The starting design is a 91-residue minibinder set against a DUF5318 domain-containing protein from Actinomycetes. All structures here are predictions, and every effect on binding is computed from them rather than measured.

Target sequence: MIRWRDEVDHTLARNAELARWRNGEVPAAKLRDADPRLVAAARFHGVPGDAKCPLCRTGDLRLVSWIFGENLGHRSGTACGASELAHVVAERGPCTVQTVEVCPDCRWNFRVRTATATTADAD

Starting binder: MNALEYAELLLKNLPIIIELAKQNGGYGSWKSEKSTEDIIEEVIDKLKFKAEEEAPKKKVISYMSYVVFVYNLSEKEAKEILKKVKEKLEQ

A model of the two together, with the target as the first chain:
Amino acid sequence: MIRWRDEVDHTLARNAELARWRNGEVPAAKLRDADPRLVAAARFHGVPGDAKCPLCRTGDLRLVSWIFGENLGHRSGTACGASELAHVVAERGPCTVQTVEVCPDCRWNFRVRTATATTADAD
Amino acid sequence: MNALEYAELLLKNLPIIIELAKQNGGYGSWKSEKSTEDIIEEVIDKLKFKAEEEAPKKKVISYMSYVVFVYNLSEKEAKEILKKVKEKLEQ
């Protein structure tokens, strides 16, 4: 099974950026900059998040994961589904996973988590 | 279904795949940094995995529409990629 290492939770940074937006320090347009390809990845490979979009307040957030690593070859920098991740780690070894929340409606996006996925046998 | 059968399915359904890709906002002006060979190998890997999990045809078609959109592929380019995928799977 997947064992997570070196987890970084980016929620404090997310909330700080939203606070800057509420205070008028950052325009909404700077936060609504999801690339159309990121939006597509969120739709096809993402999973439902728990909350509504913090900017438009009506959009349903999606979470999409990206995998990186020299051991991944052509798979490095690609989107990866949850069931697929265990397969990739088993075949190719540990990889870095970045999880991004995306609002497909208004293009809000933020990287909410970075971690290393390994097998349970990594010890 | 095995990965070769998925490749054949995708070739057969290419017009549907192109239409589904347009629903993500149509073709853009971006250019992918990935080579055609990298895209071919990525698709081969994904189809093999989908065969192992016995993915439904709808999911395989949806995956290919995503590939068309994110790499900004024309119908001609997608067809050539799928032909190469099929050739490599036959080896």

The binder rests on the target through two helices and a loop. On binder helix 3, Tyr66 lies against target Ala40, Ala41, Phe44 and His45. Binder Phe69 and Val70, with Trp30 from the loop, cover target Pro36, Arg37 and Ala40.

The other side is more polar. Binder Lys34 in the loop and Glu41 and Asp45 on helix 2 gather around target His74. Binder Asp45 and Lys46 form salt bridges with target Arg92 and Glu84, respectively, and binder Phe49 and Glu52 meet target His87.

Each candidate is made by mutating the best binder so far, called the reference, and is compared with it.

## Candidate 1: Lys34 to Asn

Binder Lys34, in the loop, hydrogen-bonds to the backbone of target His74. Changing it to Asn makes predicted binding weaker. The candidate has no reliable pose from which to read contacts, but Asn is plausibly too short to reach that backbone.

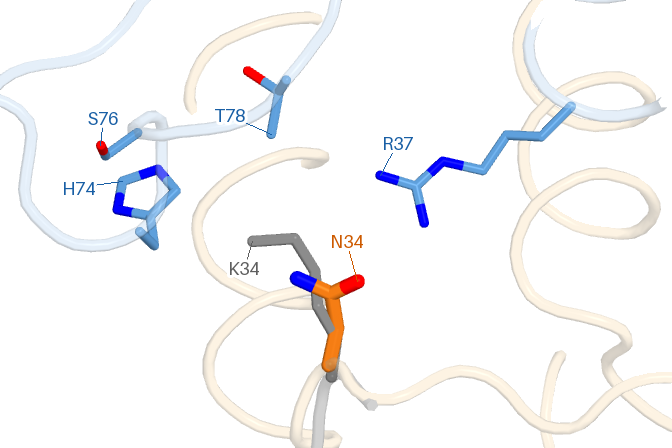
Lys34 to Asn, with the old side chain in gray, the new one in orange, and target Arg37, His74, Ser76 and Thr78 in blue. In every panel, a dashed line is a polar contact in that particular model; the text follows the consensus of the predictions, so the two can differ.

## Candidate 2: Lys34 to Ser

The same lysine, with its bond to target His74, becomes Ser. After this mutation, the binder is predicted to bind more loosely. Its placement is again uncertain. Ser can donate a hydrogen bond, as Asn can, which suggests that polarity is of little use here without length.

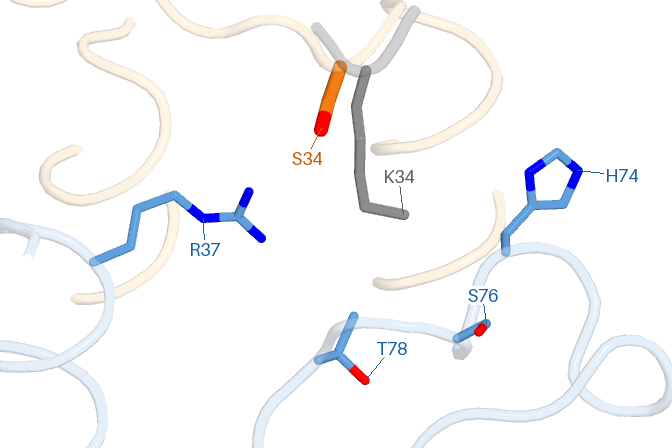
Lys34 to Ser, shown with target Arg37, His74, Ser76 and Thr78.

## Candidate 3: Glu42 to Asp, Lys46 to Gly

On binder helix 2, Glu42 grazes target His74 and Thr78, while Lys46 pairs with target Glu84 and sits near the like charge of target Arg75. The variant with Asp42 and Gly46 shows a predicted loss of affinity, and no dependable pose emerges. Gly cannot form the salt bridge and tends to destabilize helices, though the shorter acid may also contribute.

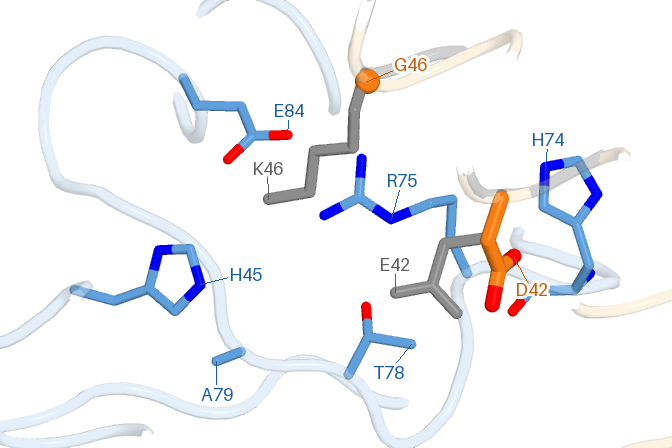
Lys46 to Gly and Glu42 to Asp, overlaid on the reference pose, with target His74, Arg75, Thr78 and Glu84 among the residues drawn.

## Candidate 4: Lys34 to Arg, Glu42 to Leu

Binder Lys34, bonded to the target His74 backbone, becomes Arg, and Glu42, at the edge of target His74 and Thr78, becomes Leu. The pair is predicted to improve affinity for the target.

Arg34 bonds to the backbone of both target His74 and Ser76, and Leu42 settles against target His74, Arg75 and Thr78. The broad guanidinium group and the added nonpolar contact could each help, and their shares cannot be separated. This candidate replaces the starting design as the reference.

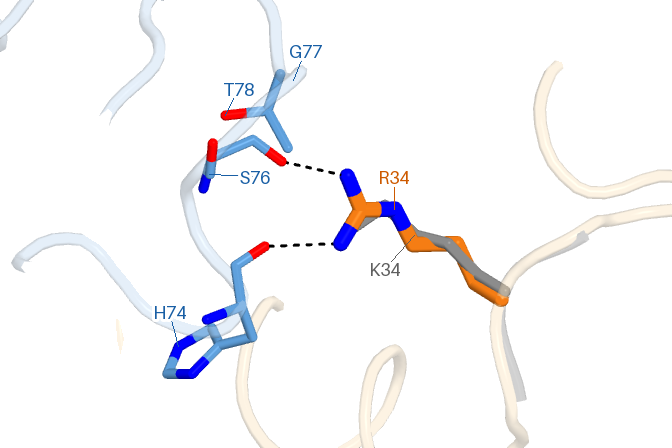
Lys34 to Arg, shown with target His74, Ser76, Gly77 and Thr78.

## Candidate 5: Glu41 to Phe, Leu42 to His

On binder helix 2, Glu41 leans on target His74, and Leu42 on target His74, Arg75 and Thr78. Replacing them with Phe and His makes modelled binding much weaker. The complex is too uncertain to show why, although adjacent rings may crowd this target loop.

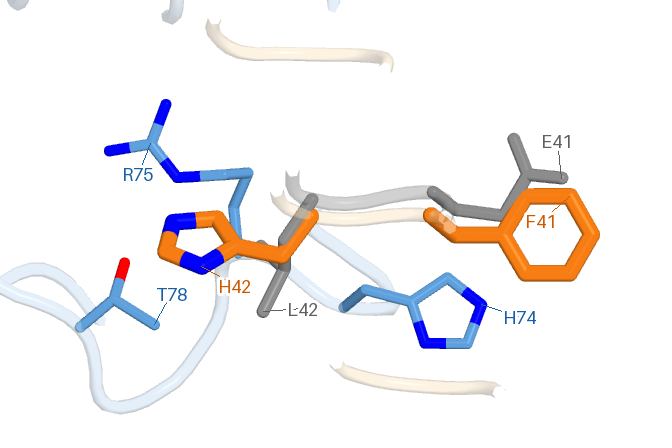
Leu42 to His and Glu41 to Phe, shown with target His74, Arg75 and Thr78.

## Candidate 6: Glu41 to His, Tyr63 to Met

Binder Glu41 touches target His74, and Tyr63 on binder helix 3 rests against target Phe44. After they become His and Met, the binder is expected to hold less tightly. No trustworthy pose results. The cost could come from removing an acid near a basic target loop, from taking an aromatic partner away from target Phe44, or from both.

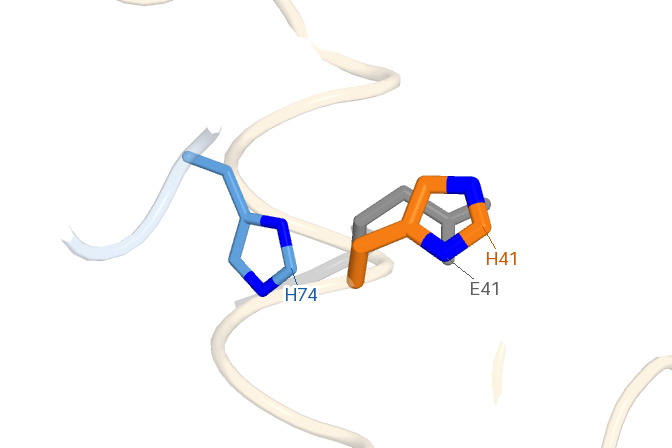
Glu41 to His, shown with target His74.

## Candidate 7: Tyr66 to Ser

Binder Tyr66 spans Ala40, Ala41, Phe44 and His45 on a target helix. The Ser variant shows a large predicted loss of affinity and cannot be placed with confidence. The small target alanines probably leave room for a broad ring, a space that Ser cannot fill.

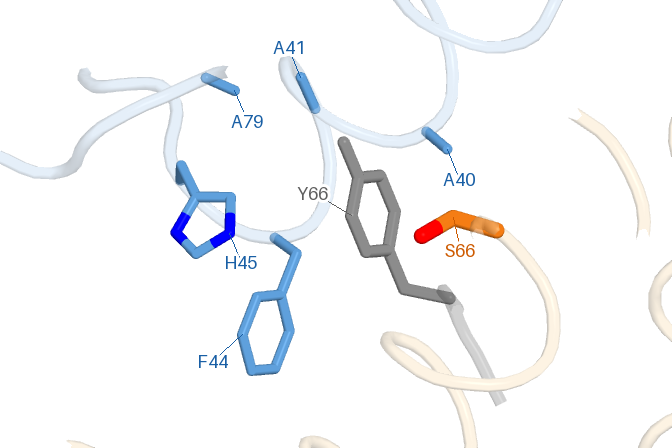
Tyr66 to Ser, shown with target Ala40, Ala41, Phe44, His45 and Ala79.

## Candidate 8: Leu42 to Tyr

Binder Leu42, seated against target His74, Arg75 and Thr78, becomes Tyr. This is expected to weaken affinity sharply. The model settles on no reliable arrangement, but the loss belongs to this position alone. Together with the His42 candidate, it suggests that a rigid ring fits poorly against the target loop.

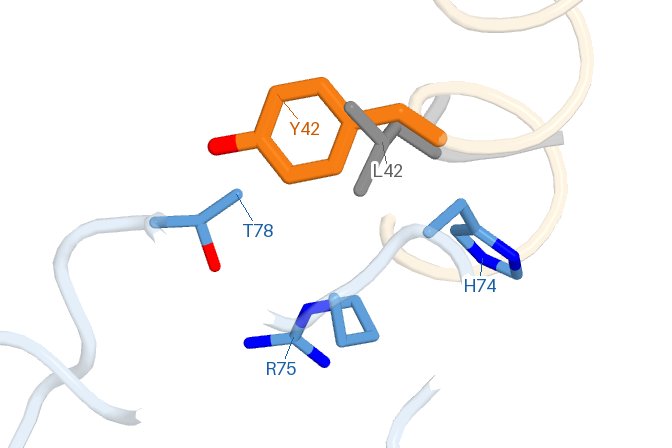
Leu42 to Tyr, shown with target His74, Arg75 and Thr78.

## Candidate 9: Lys50 to Phe

Lys50, on binder helix 2, only brushes target Phe44. Mutating it to Phe makes predicted binding stronger. Phe50 touches that residue just as lightly, so the contacts do not explain the gain. A nonpolar side chain may simply suit the surroundings better than a charge. Phe50 joins the reference.

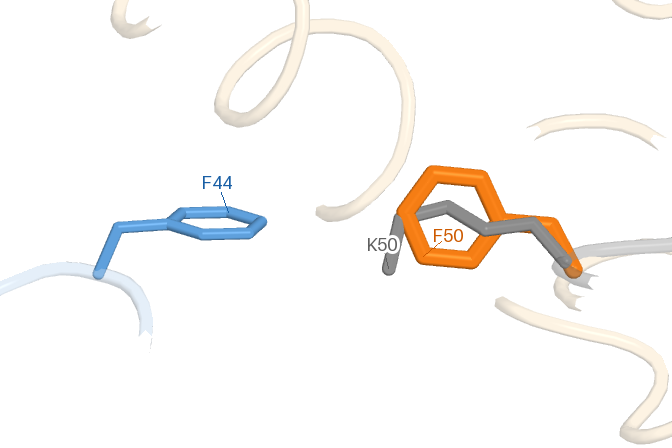
Lys50 to Phe, shown with target Phe44.

## Candidate 10: Trp30 to Tyr, Pro56 to Asp

Both positions lie in binder loops: Trp30 covers target Pro36 and Arg37, and Pro56 has no consistent contact with the target. After the changes to Tyr and Asp, the binder is predicted to bind about as before. Tyr30 keeps target Arg37 but loses Pro36, and Asp56 finds no steady partner. A smaller ring seems adequate in this pairing. Neither mutation is kept.

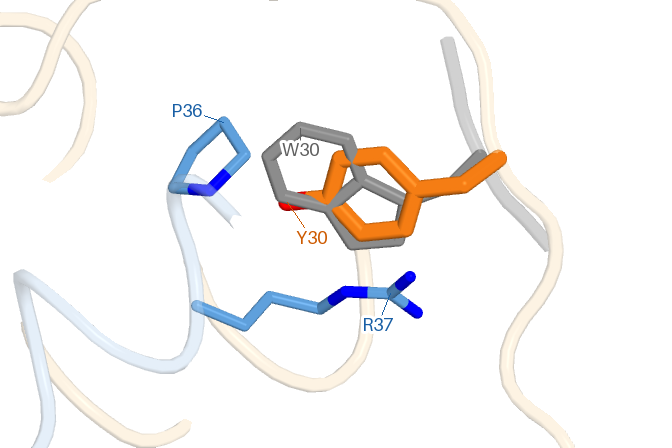
Trp30 to Tyr, shown with target Pro36 and Arg37.

## Candidate 11: Trp30 to Tyr, Ser62 to Asp

Binder Trp30, over target Pro36 and Arg37, again becomes Tyr, while Ser62 on helix 3, against target Phe44, becomes Asp. The variant is about level with the reference in predicted affinity.

Tyr30 holds only target Arg37, and Asp62 stays on target Phe44. Binder Lys59 and Phe69 pick up contacts with target Phe44 and Arg37, respectively. Small gains and losses may cancel, and the reference stands.

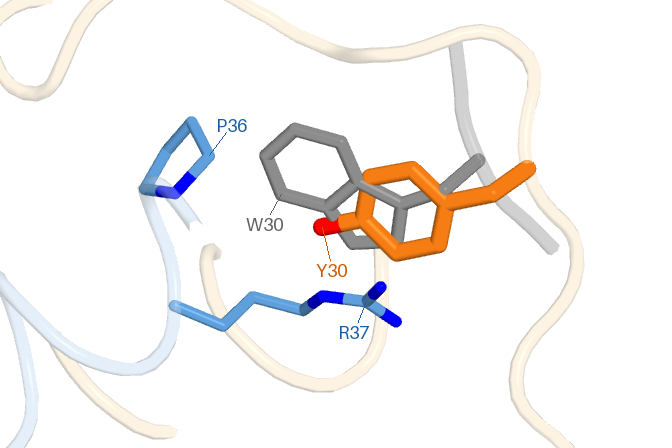
Trp30 to Tyr in this candidate, shown with target Pro36 and Arg37.

## Candidate 12: Asn24 to Gln, Ser62 to Ala

Asn24, in a binder loop, skims target Arg43, and binder Ser62 lies against target Phe44. Changing them to Gln and Ala improves computed affinity.

Gln24 makes faint contact with target Ala40 and Arg43, while Ala62 and now binder Lys59 rest on target Phe44. Ala favors helices and may suit the ring better than a hydroxyl does, but neither mutation is tested alone. The Lys59 contact also appears in candidate 11 without a gain. Both mutations are carried forward.

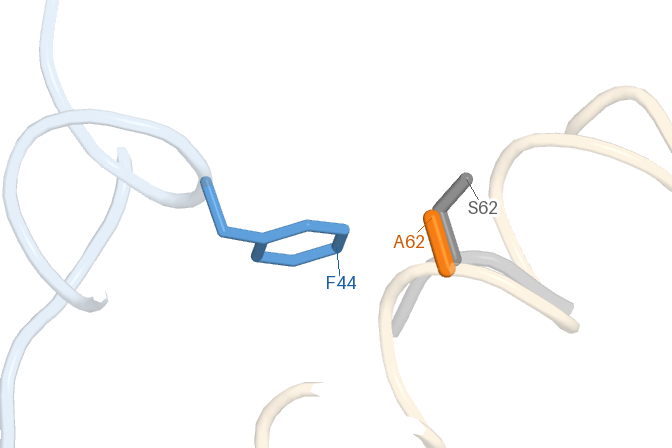
Ser62 to Ala, shown with target Phe44.

## Candidate 13: Arg34 to Gln, Tyr66 to Leu

Binder Arg34 bonds to the backbone of target His74 and Ser76, and binder Tyr66 covers target Ala40, Ala41, Phe44 and His45. Substituting Gln and Leu makes predicted binding far weaker.

Gln34 loses the hydrogen bonds and scarcely reaches target His74. Leu66 keeps target Ala40 and Phe44 but gives up Ala41 and His45. Either loss could matter, since shorter residues at each position also fare poorly on their own.

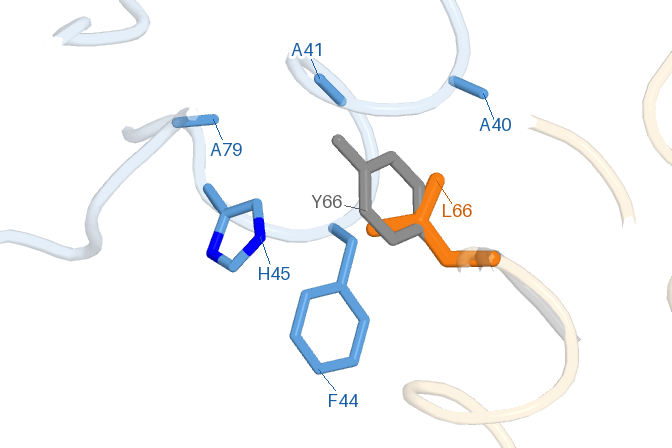
Tyr66 to Leu, shown with target Ala40, Ala41, Phe44, His45 and Ala79.

## Candidate 14: Gly25 to Ser

Gly25 sits in a binder loop with no lasting target contact. After it becomes Ser, the binder is predicted to bind more tightly. Ser25 just grazes target Pro36, which seems too little to explain the result. Ser allows fewer backbone conformations than Gly, so it may steady the loop. Ser25 enters the reference.

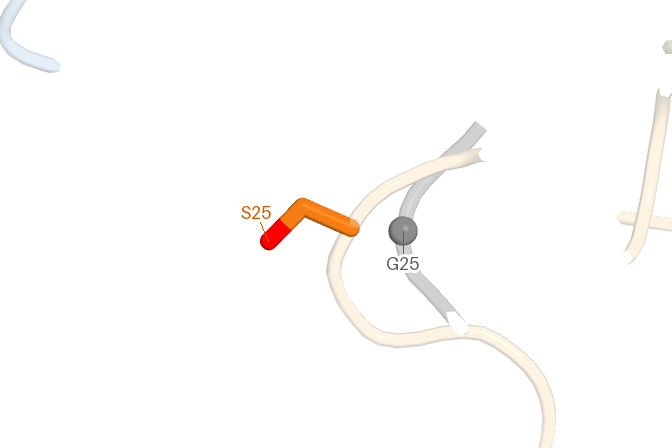
Gly25 to Ser, with no target residue near enough to be drawn.

## Candidate 15: Phe49 to Asn

Phe49, on binder helix 2, lies across target Glu84 and His87. The Asn variant shows a steep drop in predicted affinity, and its position on the target is unresolved. A small polar amide probably cannot replace the broad surface that the ring offers this target helix.

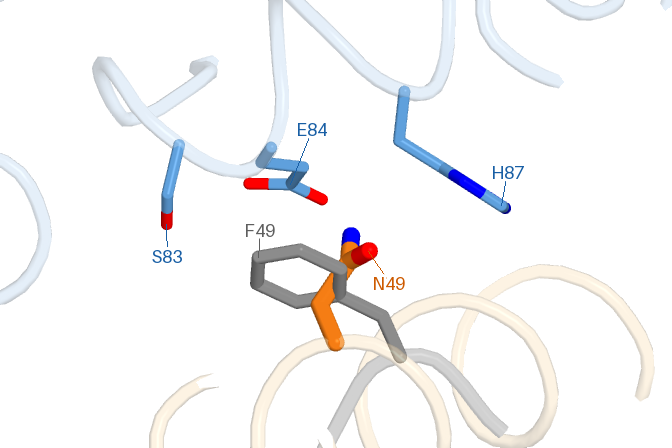
Phe49 to Asn, shown with target Ser83, Glu84 and His87.

## Candidate 16: Glu52 to Gln

Glu52, on binder helix 2, hydrogen-bonds to target His87. The change to Gln leaves expected affinity about where it is. Gln52 makes the same bond, which suggests that the negative charge is dispensable. The reference keeps Glu52.

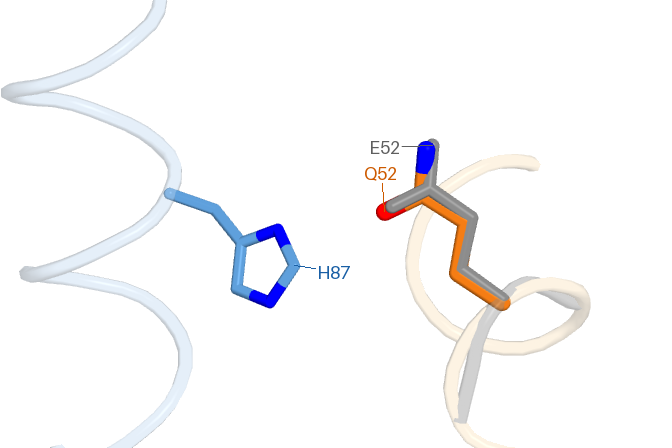
Glu52 to Gln, shown with target His87.

## Candidate 17: Glu52 to Phe

Binder Glu52, the hydrogen-bond partner of target His87, now becomes Phe. This makes no appreciable difference to predicted binding. Phe52 loses the bond and has only glancing contact with that histidine, so the bond probably contributes little. The mutation is set aside.

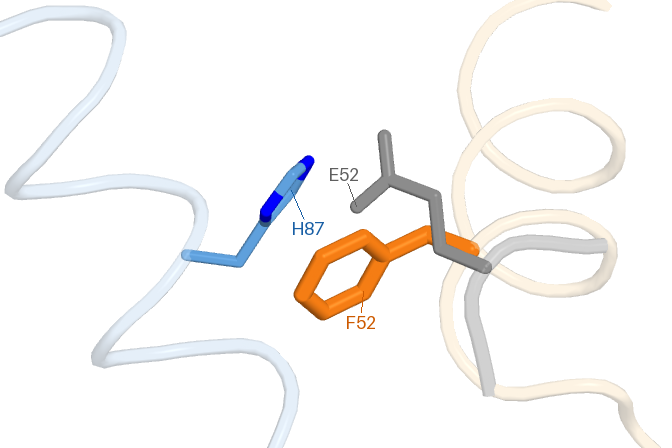
Glu52 to Phe, shown with target His87.

## Candidate 18: Glu53 to Ile

Glu53, on binder helix 2, has marginal contact with target Ser83. After it becomes Ile, the binder is expected to bind much as it did. Ile53 has no persistent target contact, consistent with a position at the fringe of the interface. The reference is unchanged.

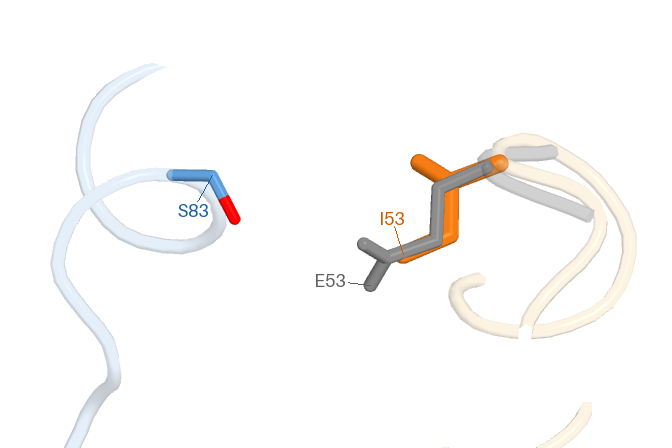
Glu53 to Ile, shown with target Ser83.

## Candidate 19: Leu42 to Ile, Phe49 to Tyr

Binder Leu42 meets target His74, Arg75 and Thr78, and binder Phe49 meets target Glu84 and His87. The variant with Ile42 and Tyr49 roughly matches the reference in predicted affinity.

Ile42 loses target Arg75, while Tyr49 keeps the ring contacts and adds a hydrogen bond to the target Glu84 backbone. Binder Asp45 now touches target Arg75 and forms a salt bridge with it, but also nears the like charge of target Glu84. These shifts may offset one another. Neither mutation is kept.

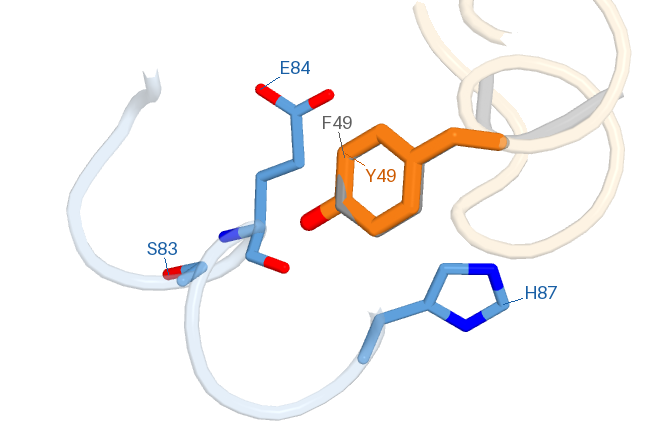
Phe49 to Tyr, shown with target Ser83, Glu84 and His87.

## The resulting design

The best design overall is candidate 14, which carries Asn24 to Gln, Gly25 to Ser, Lys34 to Arg, Glu42 to Leu, Lys50 to Phe and Ser62 to Ala. Its predicted binding is far better than that of the starting design, and its interface is modelled with confidence. That interface also includes a salt bridge from binder Glu33 to target Arg37 and a hydrogen bond from binder Asp38 to target His74.

Final binder: MNALEYAELLLKNLPIIIELAKQQSGYGSWKSERSTEDIIELVIDKLKFFAEEEAPKKKVIAYMSYVVFVYNLSEKEAKEILKKVKEKLEQ

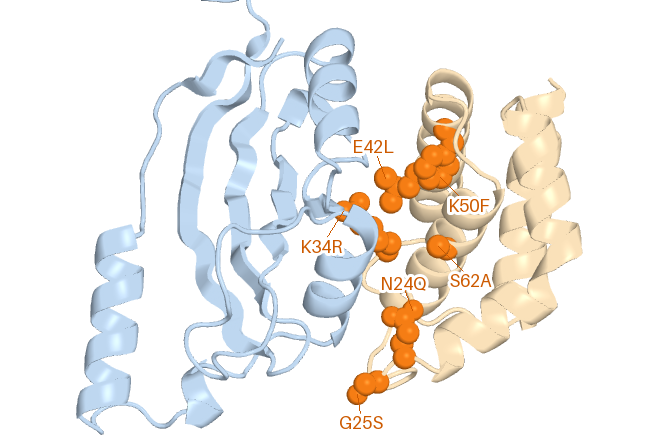
The whole final complex, with the target in pale blue, the binder in pale orange, and side chains that differ from the start as orange spheres.

## What this target wants

The predictions favor aromatic rings against the target's helices: binder Tyr66 over target Ala40, Ala41, Phe44 and His45, and Phe, or probably Tyr, at binder position 49 over target Glu84 and His87. Against the target loop from His74 to Thr78, they favor a long hydrogen-bond donor such as Arg at binder position 34 and a branched aliphatic residue such as Leu at 42. Binder Glu41, Lys46 and Tyr63 look worth keeping, though each is changed only alongside another mutation.

Near target Phe44, the predictions prefer binder Phe50, and Ala62 when paired with Gln24. They also prefer Ser to Gly at binder position 25. Binder positions 52 and 53 accept the changes tried, and position 30 appears to accept Tyr. The changes to avoid are short side chains at binder position 34, rings at 42, and small polar residues at 49 or 66.